Engineer: The target is an HPt domain-containing protein from Imperialibacter, possibly just one domain of it, and the binder is a 125-residue nanobody.

Target sequence: MNTAVTLEQPKPLNIDFSIYTDDDQEFKKELCLLLVDNVKELHAALQESVQAGNLATFSATCHKVAVSIDMIDDHHVNTLIEKVKDAFYAQHPLLIAQYTSRLSAALLQLVIDIEAEIAMR

Starting nanobody: QVQLVESGGGVVQPGRSLRLSCAASGSISSFDIMGWYRQAPGKQRELVASIIILGGRTNYADSVKGRFTISRDNSKNTMYLQMNSLKPEDTAVYYCYAKDANIEIDDYDEDLLYWGQGTQVTVSS

Predicted starting complex, target first:
């Protein structure tokens, strides 16, 4: 199967936004902007850690943005974070490449998903 | 399917340089890793160099570190291996390989990698 990694259309977040009224929409937007910033920071840290060959920046950023990652609670992303850590611990280049590529794509998709929430009224 | 085509092999004297090319029929951005293996007659295939596409980290076998450099040109869908200070021990068939980012493998399933046909490098006086 020779399918390139493809970003998909937005999908629903696990966060329940239906509780926000019109008075709460500024808060929802500010929350989503914070989540996007934190996910983008984690994505950048992933790339830096791959280049460096160690998890120092990625792990530090995971701790920094832990509240956001926990709030998002995306099981696919959470599983891939653990797979990436395991691959680096094993120092296995094919698995490092495999799981960091998949986590990178998942984080970019997550940005798309959150930005769609910002665009919705 | 993706095809990988090596070029740039040949016969050279010790101490000289060669640059190998590996052209992909599709976008190399669809791979998560690319690299080079070599196999000398009667020996096992050995990893020479690899590049992880995300972040661009390179890895080298100890026997070539400091002499060989792997690189890529995304606009040409081509990976390169610059081989400097060649030694007779570098004589081998060199194969490029790539892994599709969407294919899941374990470390024992090299059949799922794309492989080139190989290019001969002979270092002889």
């Amino acid at each position: 199967m020779n399918t390139a990694v493809t970003l998909e259309q937005p999908k629903p977040l696990n966060i329940d936004f239906s509780i926000y009224t019109d008075d709460d929409q500024e808060f929802k937007k500010e929350l989503c902007l914070l989540l996007v910033d934190n996910v983008k920071e984690l994505h950048a840290a992933l790339q830096e850690s791959v280049q460096a060959g160690n998890l120092a920046t990625f792990s530090a950023t995971c701790h920094k943005v832990a509240v956001s990652i926990d709030m998002i609670d995306d099981h696919h992303v959470n599983t891939l974070i653990e797979k990436v850590k395991d691959a680096f611990y094993a120092q296995h280049p094919l698995l490092i490449a495999q799981y960091t590529s998949r986590l990178s794509a998942a984080l970019l998709q997550l940005v798309i998903d959150i930005e769609a929430e910002i665009a919705m009224r | 399917q993706v095809q990988l085509v090596e070029s740039g092999g040949g016969v050279v004297q010790p101490g000289r340089s060669l640059r190998l090319s590996c052209a992909a029929s599709g976008s190399i951005s669809s791979f998560d890793i690319m690299g080079w293996y070599r196999q000398a007659p009667g020996k096992q295939r050995e990893l020479v160099a690899s590049i992880i596409i995300l972040g661009g980290r390179t890895n080298y076998a100890d026997s070539v570190k400091g002499r060989f450099t792997i690189s890529r040109d995304n606009s040409k869908n081509t990976m390169y291996l610059q081989m400097n200070s060649l030694k007779p021990e570098d004589t081998a068939v060199y194969y490029c390989y790539a892994k599709d980012a969407n294919i899941e493998i374990d470390d024992y399933d090299e059949d799922l990698l794309y492989w080139g046909q190989g290019t001969q490098v002979t270092v002889s006086s």

Where does the nanobody sit?

Analyst: On a mostly helical surface, around target Leu46 to Gln51 and Pro93 to Ser104. Numbering runs sequentially along each chain, with no antibody scheme. The structures, and every verdict on whether binding rises, falls or holds, are computed rather than measured.

Engineer: If we mutate binder Asn102 to Asp, should we expect an improvement?

Analyst: No, expect no meaningful change. This CDR3 residue makes a backbone hydrogen bond to target Arg102, whereas Asp only grazes that arginine. The added negative charge forms no salt bridge, and the starting design remains our reference, the best so far.

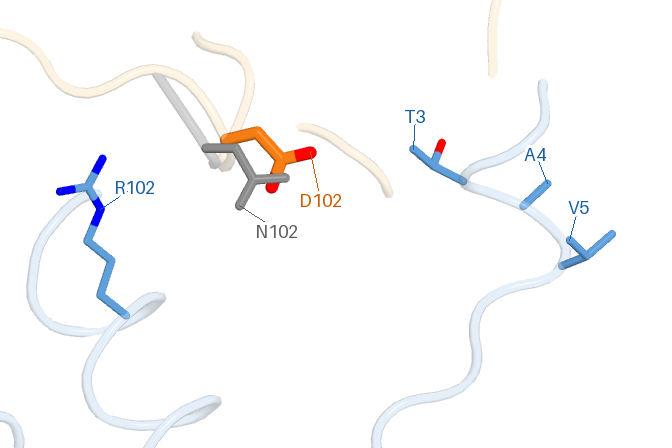
Binder Asn102 to Asp near target Ala4 and Arg102, with the old side chain gray, the new one orange and target residues blue. Here and below, any dashes link polar atoms that lie close in one sampled model; the text counts only contacts that most of the models share.

Engineer: Is the Ile52 to Leu candidate a poorer binder than the reference?

Analyst: Yes, it is predicted to be poorer. Ile52, in CDR2, rests against a hydrophobic patch of target Val50, Ile96 and Ala97. The Leu candidate cannot be placed reliably on the target, so there are no new contacts to explain the decline. Ile stays.

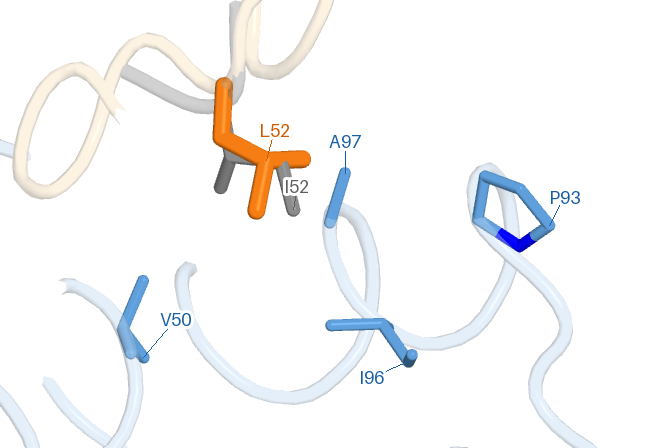
Binder Ile52 to Leu, with target Val50, Pro93, Ile96 and Ala97.

Engineer: Does binding rise after mutating binder Arg57 to His and Tyr97 to Leu together?

Analyst: No, predicted binding falls. In CDR2, Arg57 lies along target Val50 to Gly53 and hydrogen bonds to the backbones of Gln51 and Ala52. The shorter His keeps Gln51 and Gly53 but loses Val50 and Ala52. Position 97, in CDR3, hardly reaches target Leu94 either way. Elsewhere, binder Leu113 gains target Leu94, and binder Leu54 loses target Ser104. Reduced reach at 57 may matter, but neither mutation is isolated, and both are dropped.

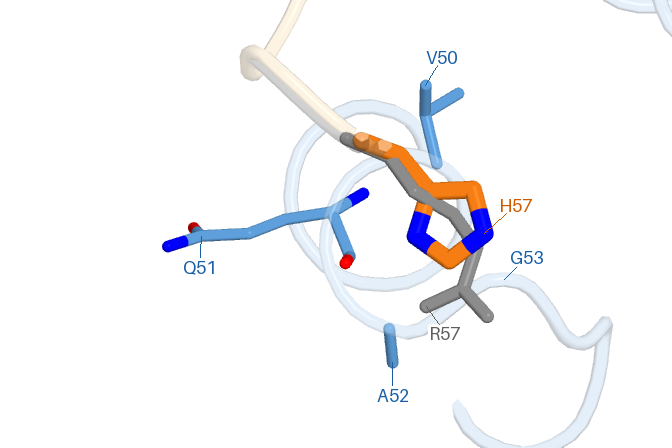
Binder Arg57 to His, with target Val50, Gln51, Ala52 and Gly53.

Engineer: Tell me what binder Ala101 to Tyr does to affinity.

Analyst: It leaves predicted affinity about the same. This CDR3 alanine skims target Ser101 and Arg102, while Tyr settles against both and adds a backbone hydrogen bond to the arginine. More contact brings no evident benefit here, so the reference stands.

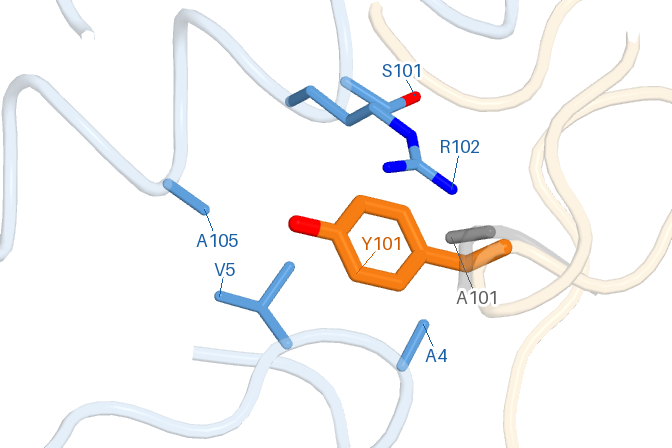
Binder Ala101 to Tyr, with target Ser101, Arg102 and Ala105.

Engineer: Is binder Tyr114 to Gln something I'd regret ordering, binding-wise?

Analyst: Not really; computed binding is essentially unchanged. Neither side chain at this CDR3 position keeps a lasting contact with the target, which probably explains the tolerance. The reference keeps Tyr.

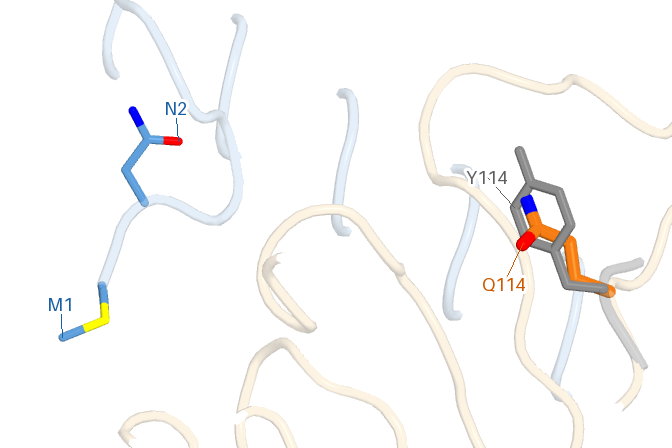
Binder Tyr114 to Gln, with target Met1 and Asn2.

Engineer: Is binder Ile33 to Thr likely to harm binding?

Analyst: Yes, it is predicted to be harmful. Ile33, in CDR1, covers target Pro93, Leu94 and Ala97, while the smaller, more polar Thr reaches only Ala97. That suggests this patch needs hydrophobic coverage, and Ile stays.

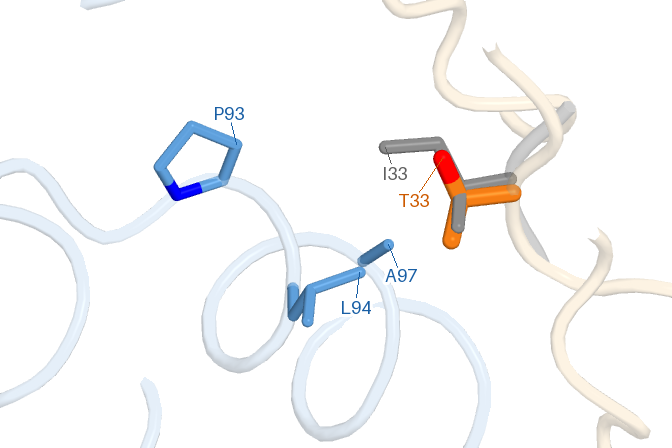
Binder Ile33 to Thr, with target Pro93, Leu94 and Ala97.

Engineer: If we mutate binder Glu104 to Asp, should we expect an improvement?

Analyst: Yes, improvement is expected. In CDR3, Glu104 leans on target Gln98 and Arg102, hydrogen bonds to Tyr99 and forms a salt bridge with Arg102. Asp keeps the salt bridge and hydrogen bonds to Gln98 instead, while binder Ala101 gains a backbone hydrogen bond to target Arg102. An acid shorter by one methylene may seat the loop better in this setting. This candidate becomes the reference.

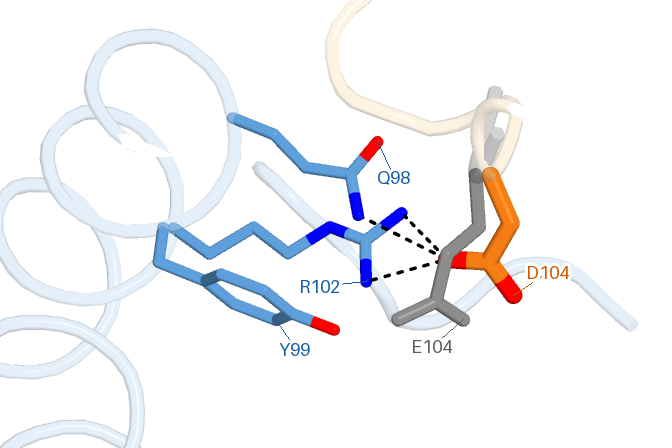
Binder Glu104 to Asp, with target Gln98, Tyr99 and Arg102.

Engineer: With Asp104 in place, is the Asn102 to Asp candidate a poorer binder than the reference?

Analyst: Yes, this time it is predicted to be poorer. Asn brushes target Ala4 and Arg102, and Asp brushes only the arginine. Binder Ile103 gains a backbone hydrogen bond to that arginine, but binder Lys99 brings its own positive charge close to it, and binder Asp32 loses contact with target Gln98. The cost may therefore be indirect. A mutation that is neutral in one background can hurt in another, and Asn stays.

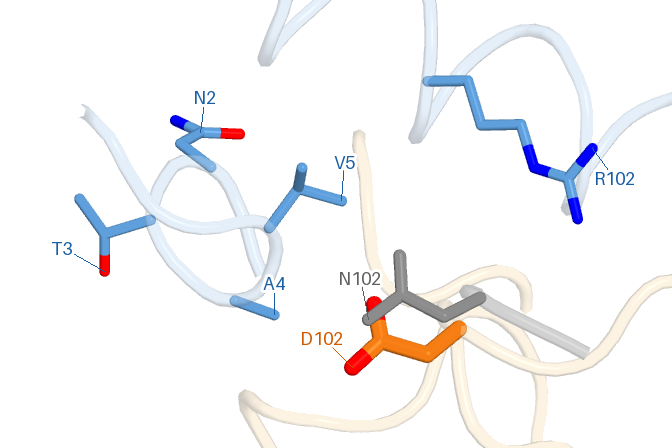
Binder Asn102 to Asp, with target Thr3, Ala4, Val5 and Arg102.

Engineer: Does binding rise after mutating binder Asn102 to Leu?

Analyst: No, modelled binding falls. Leu gives up the faint contact with target Ala4 and scarcely meets Arg102, so its hydrophobic side chain finds little to cover. Binder Asp32 again loses target Gln98, though that need not be the cause. The reference is unchanged.

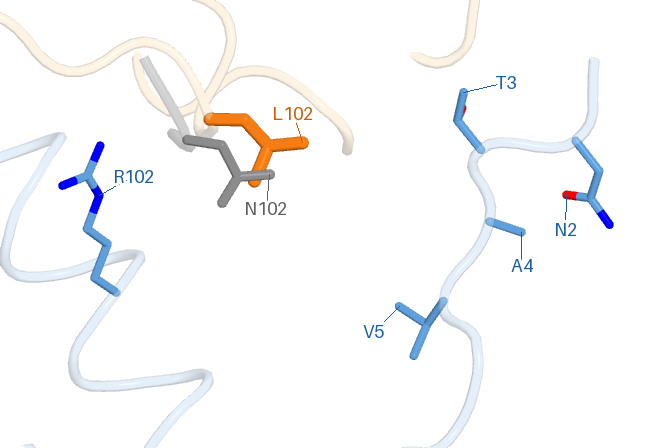
Binder Asn102 to Leu, with target Thr3, Ala4, Val5 and Arg102.

Engineer: Tell me what binder Gly55 to Trp does to affinity.

Analyst: It raises predicted affinity. With no side chain, this CDR2 glycine only skirts target Gln47, Val50 and Gln51. Trp spreads over target Leu46, Gln47, Val50, Thr100 and Ser104, hydrogen bonds to Thr100 and makes a backbone hydrogen bond to Gln51. Its broad ring and polar NH plausibly suit this mixed surface spanning both helical stretches.

Its neighbours adjust. Binder Leu54 trades target Leu46 and Gln47 for Ser101, and binder Ile52 loses target Val50, whose backbone now bonds to binder Arg57. Binder Lys99 also nears the like-charged target Arg102, so that closeness does not rule out a gain. Trp55 joins the reference.

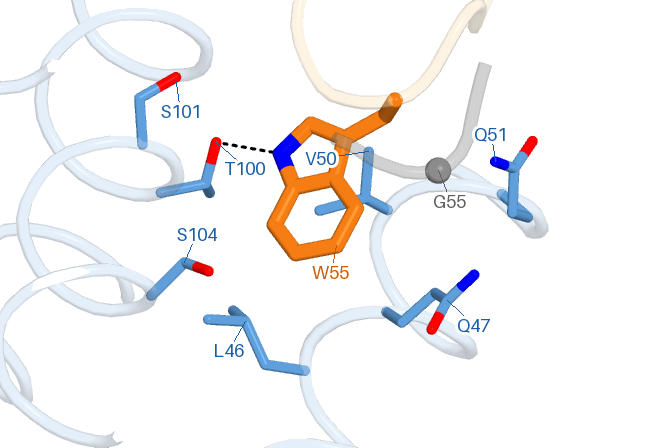
Binder Gly55 to Trp, with target Leu46, Gln47, Val50, Gln51, Thr100 and Ser104.

Engineer: Would I regret ordering binder Leu54 to Val together with Asp104 to Glu?

Analyst: Not really; predicted binding is about the same. Val touches target Ser101 as Leu does. Glu keeps the salt bridge to target Arg102 and hydrogen bonds to Tyr99 in place of Gln98. Binder Trp55 gains target His43 and binder Ile105 gains target Leu95, while binder Ile33 loses target Pro93 and binder Asp106 loses its hydrogen bond to target Tyr99. The mutations may offset each other, or Asp's advantage may depend on background. Neither is carried forward.

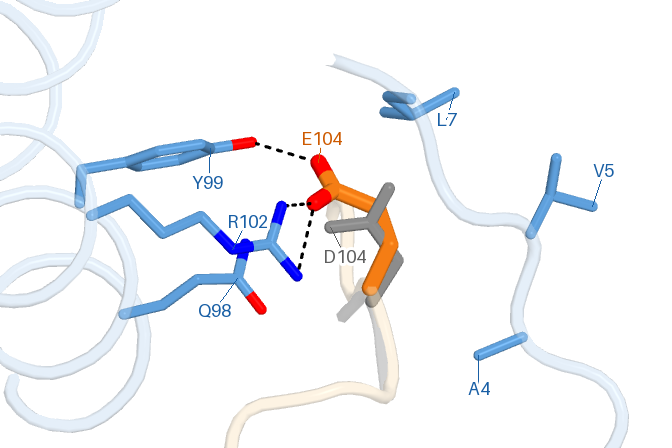
Binder Asp104 to Glu, with target Gln98, Tyr99 and Arg102.

Engineer: Is binder Ile52 to Trp likely to harm binding?

Analyst: Yes, harm is expected. Ile52 now rests only on target Ala97, and Trp adds Val50, Pro93 and Ile96. However, binder Ile33 loses target Pro93 and binder Arg57 loses target Val50, so the ring may be crowding out its neighbours. Ile stays.

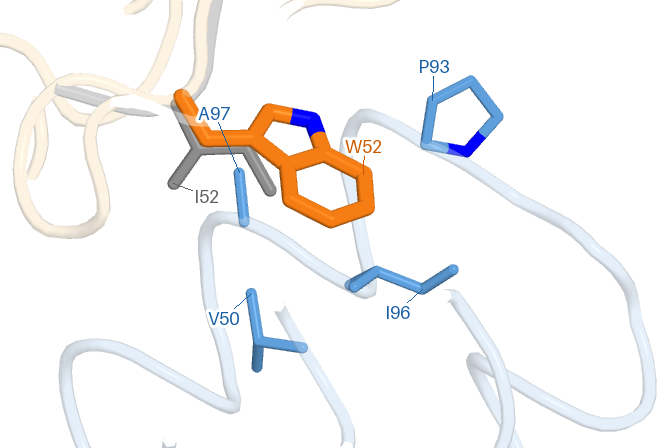
Binder Ile52 to Trp, with target Val50, Pro93, Ile96 and Ala97.

Engineer: If we mutate binder Arg57 to Lys and Asn102 to Lys, should we expect an improvement?

Analyst: Yes, improvement is expected. Lys57 still lies against target Val50 and Gln51, keeping the hydrogen bond to the backbone of Gln51 but losing the one to Val50. Binder Lys102, like Asn, hardly meets target Arg102. These contacts don't explain the gain, and neither mutation can take the credit alone. Both enter the reference.

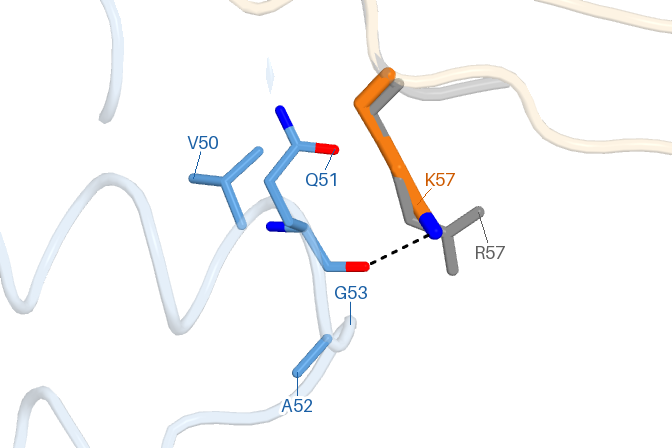
Binder Arg57 to Lys, with target Val50, Gln51, Ala52 and Gly53.

Engineer: Is the Ile52 to Val candidate a poorer binder than the reference?

Analyst: Yes, it is modelled as poorer. Both side chains sit against target Ala97, so the contacts show no cause. With Leu, Trp and Val all faring worse, the position seems to prefer isoleucine's particular size and branching. The reference stands.

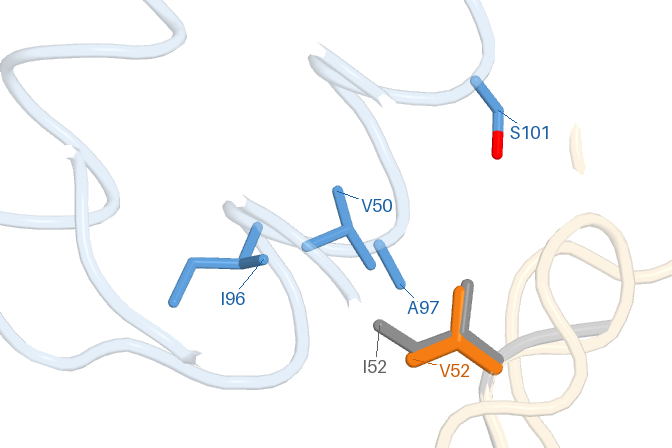
Binder Ile52 to Val, with target Val50, Ile96, Ala97 and Ser101.

Engineer: Does binding rise after mutating binder Asp111 to Ser?

Analyst: No, computed binding stays flat. This CDR3 position has no persistent target contact with either residue. Binder Asp32 loses target Gln98 without apparent cost, which weakens that loss as an explanation for the declines at binder position 102. Asp111 stays.

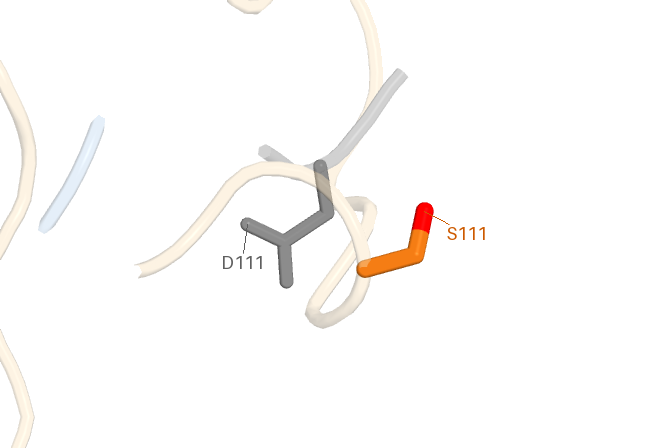
Binder Asp111 to Ser, with the old binder laid onto the new pose and no target residue close enough to draw.

Engineer: Which design is best overall?

Analyst: The one carrying Gly55 to Trp, Arg57 to Lys, Asn102 to Lys and Glu104 to Asp. It is predicted to bind far better than the start, and its interface is modelled with confidence.

Final nanobody: QVQLVESGGGVVQPGRSLRLSCAASGSISSFDIMGWYRQAPGKQRELVASIIILWGKTNYADSVKGRFTISRDNSKNTMYLQMNSLKPEDTAVYYCYAKDAKIDIDDYDEDLLYWGQGTQVTVSS

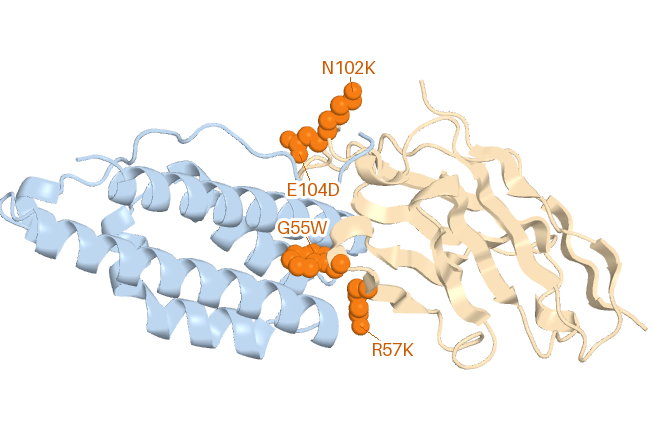
The whole final complex, with the target pale blue, the binder pale orange and side chains that differ from the start as orange spheres.

Engineer: What does this target want from a binder?

Analyst: The predictions favor a large aromatic, Trp, at binder position 55, reaching from target Leu46 and Val50 across to Thr100 and Ser104. They favor hydrophobic cover for target Leu94, Leu95 and Ala97, supplied by binder Ile33, Ile52, Ile105 and Leu113. At binder 104 they favor an acid paired with target Arg102, with Asp ahead when compared on its own. At binder 57, a long Arg or Lys reaches target Val50 and the backbone of Gln51, though the support for Lys comes only in combination with binder Lys102.

On the binder, they argue against a small polar residue at 33, against Leu, Val or Trp at 52, against Asp or Leu at 102 once Asp104 is present, and against pairing His57 with Leu97. The mutations at 111 and 114 make little difference, and extra contact alone, as with Tyr101 or Trp52, does not ensure better predicted binding.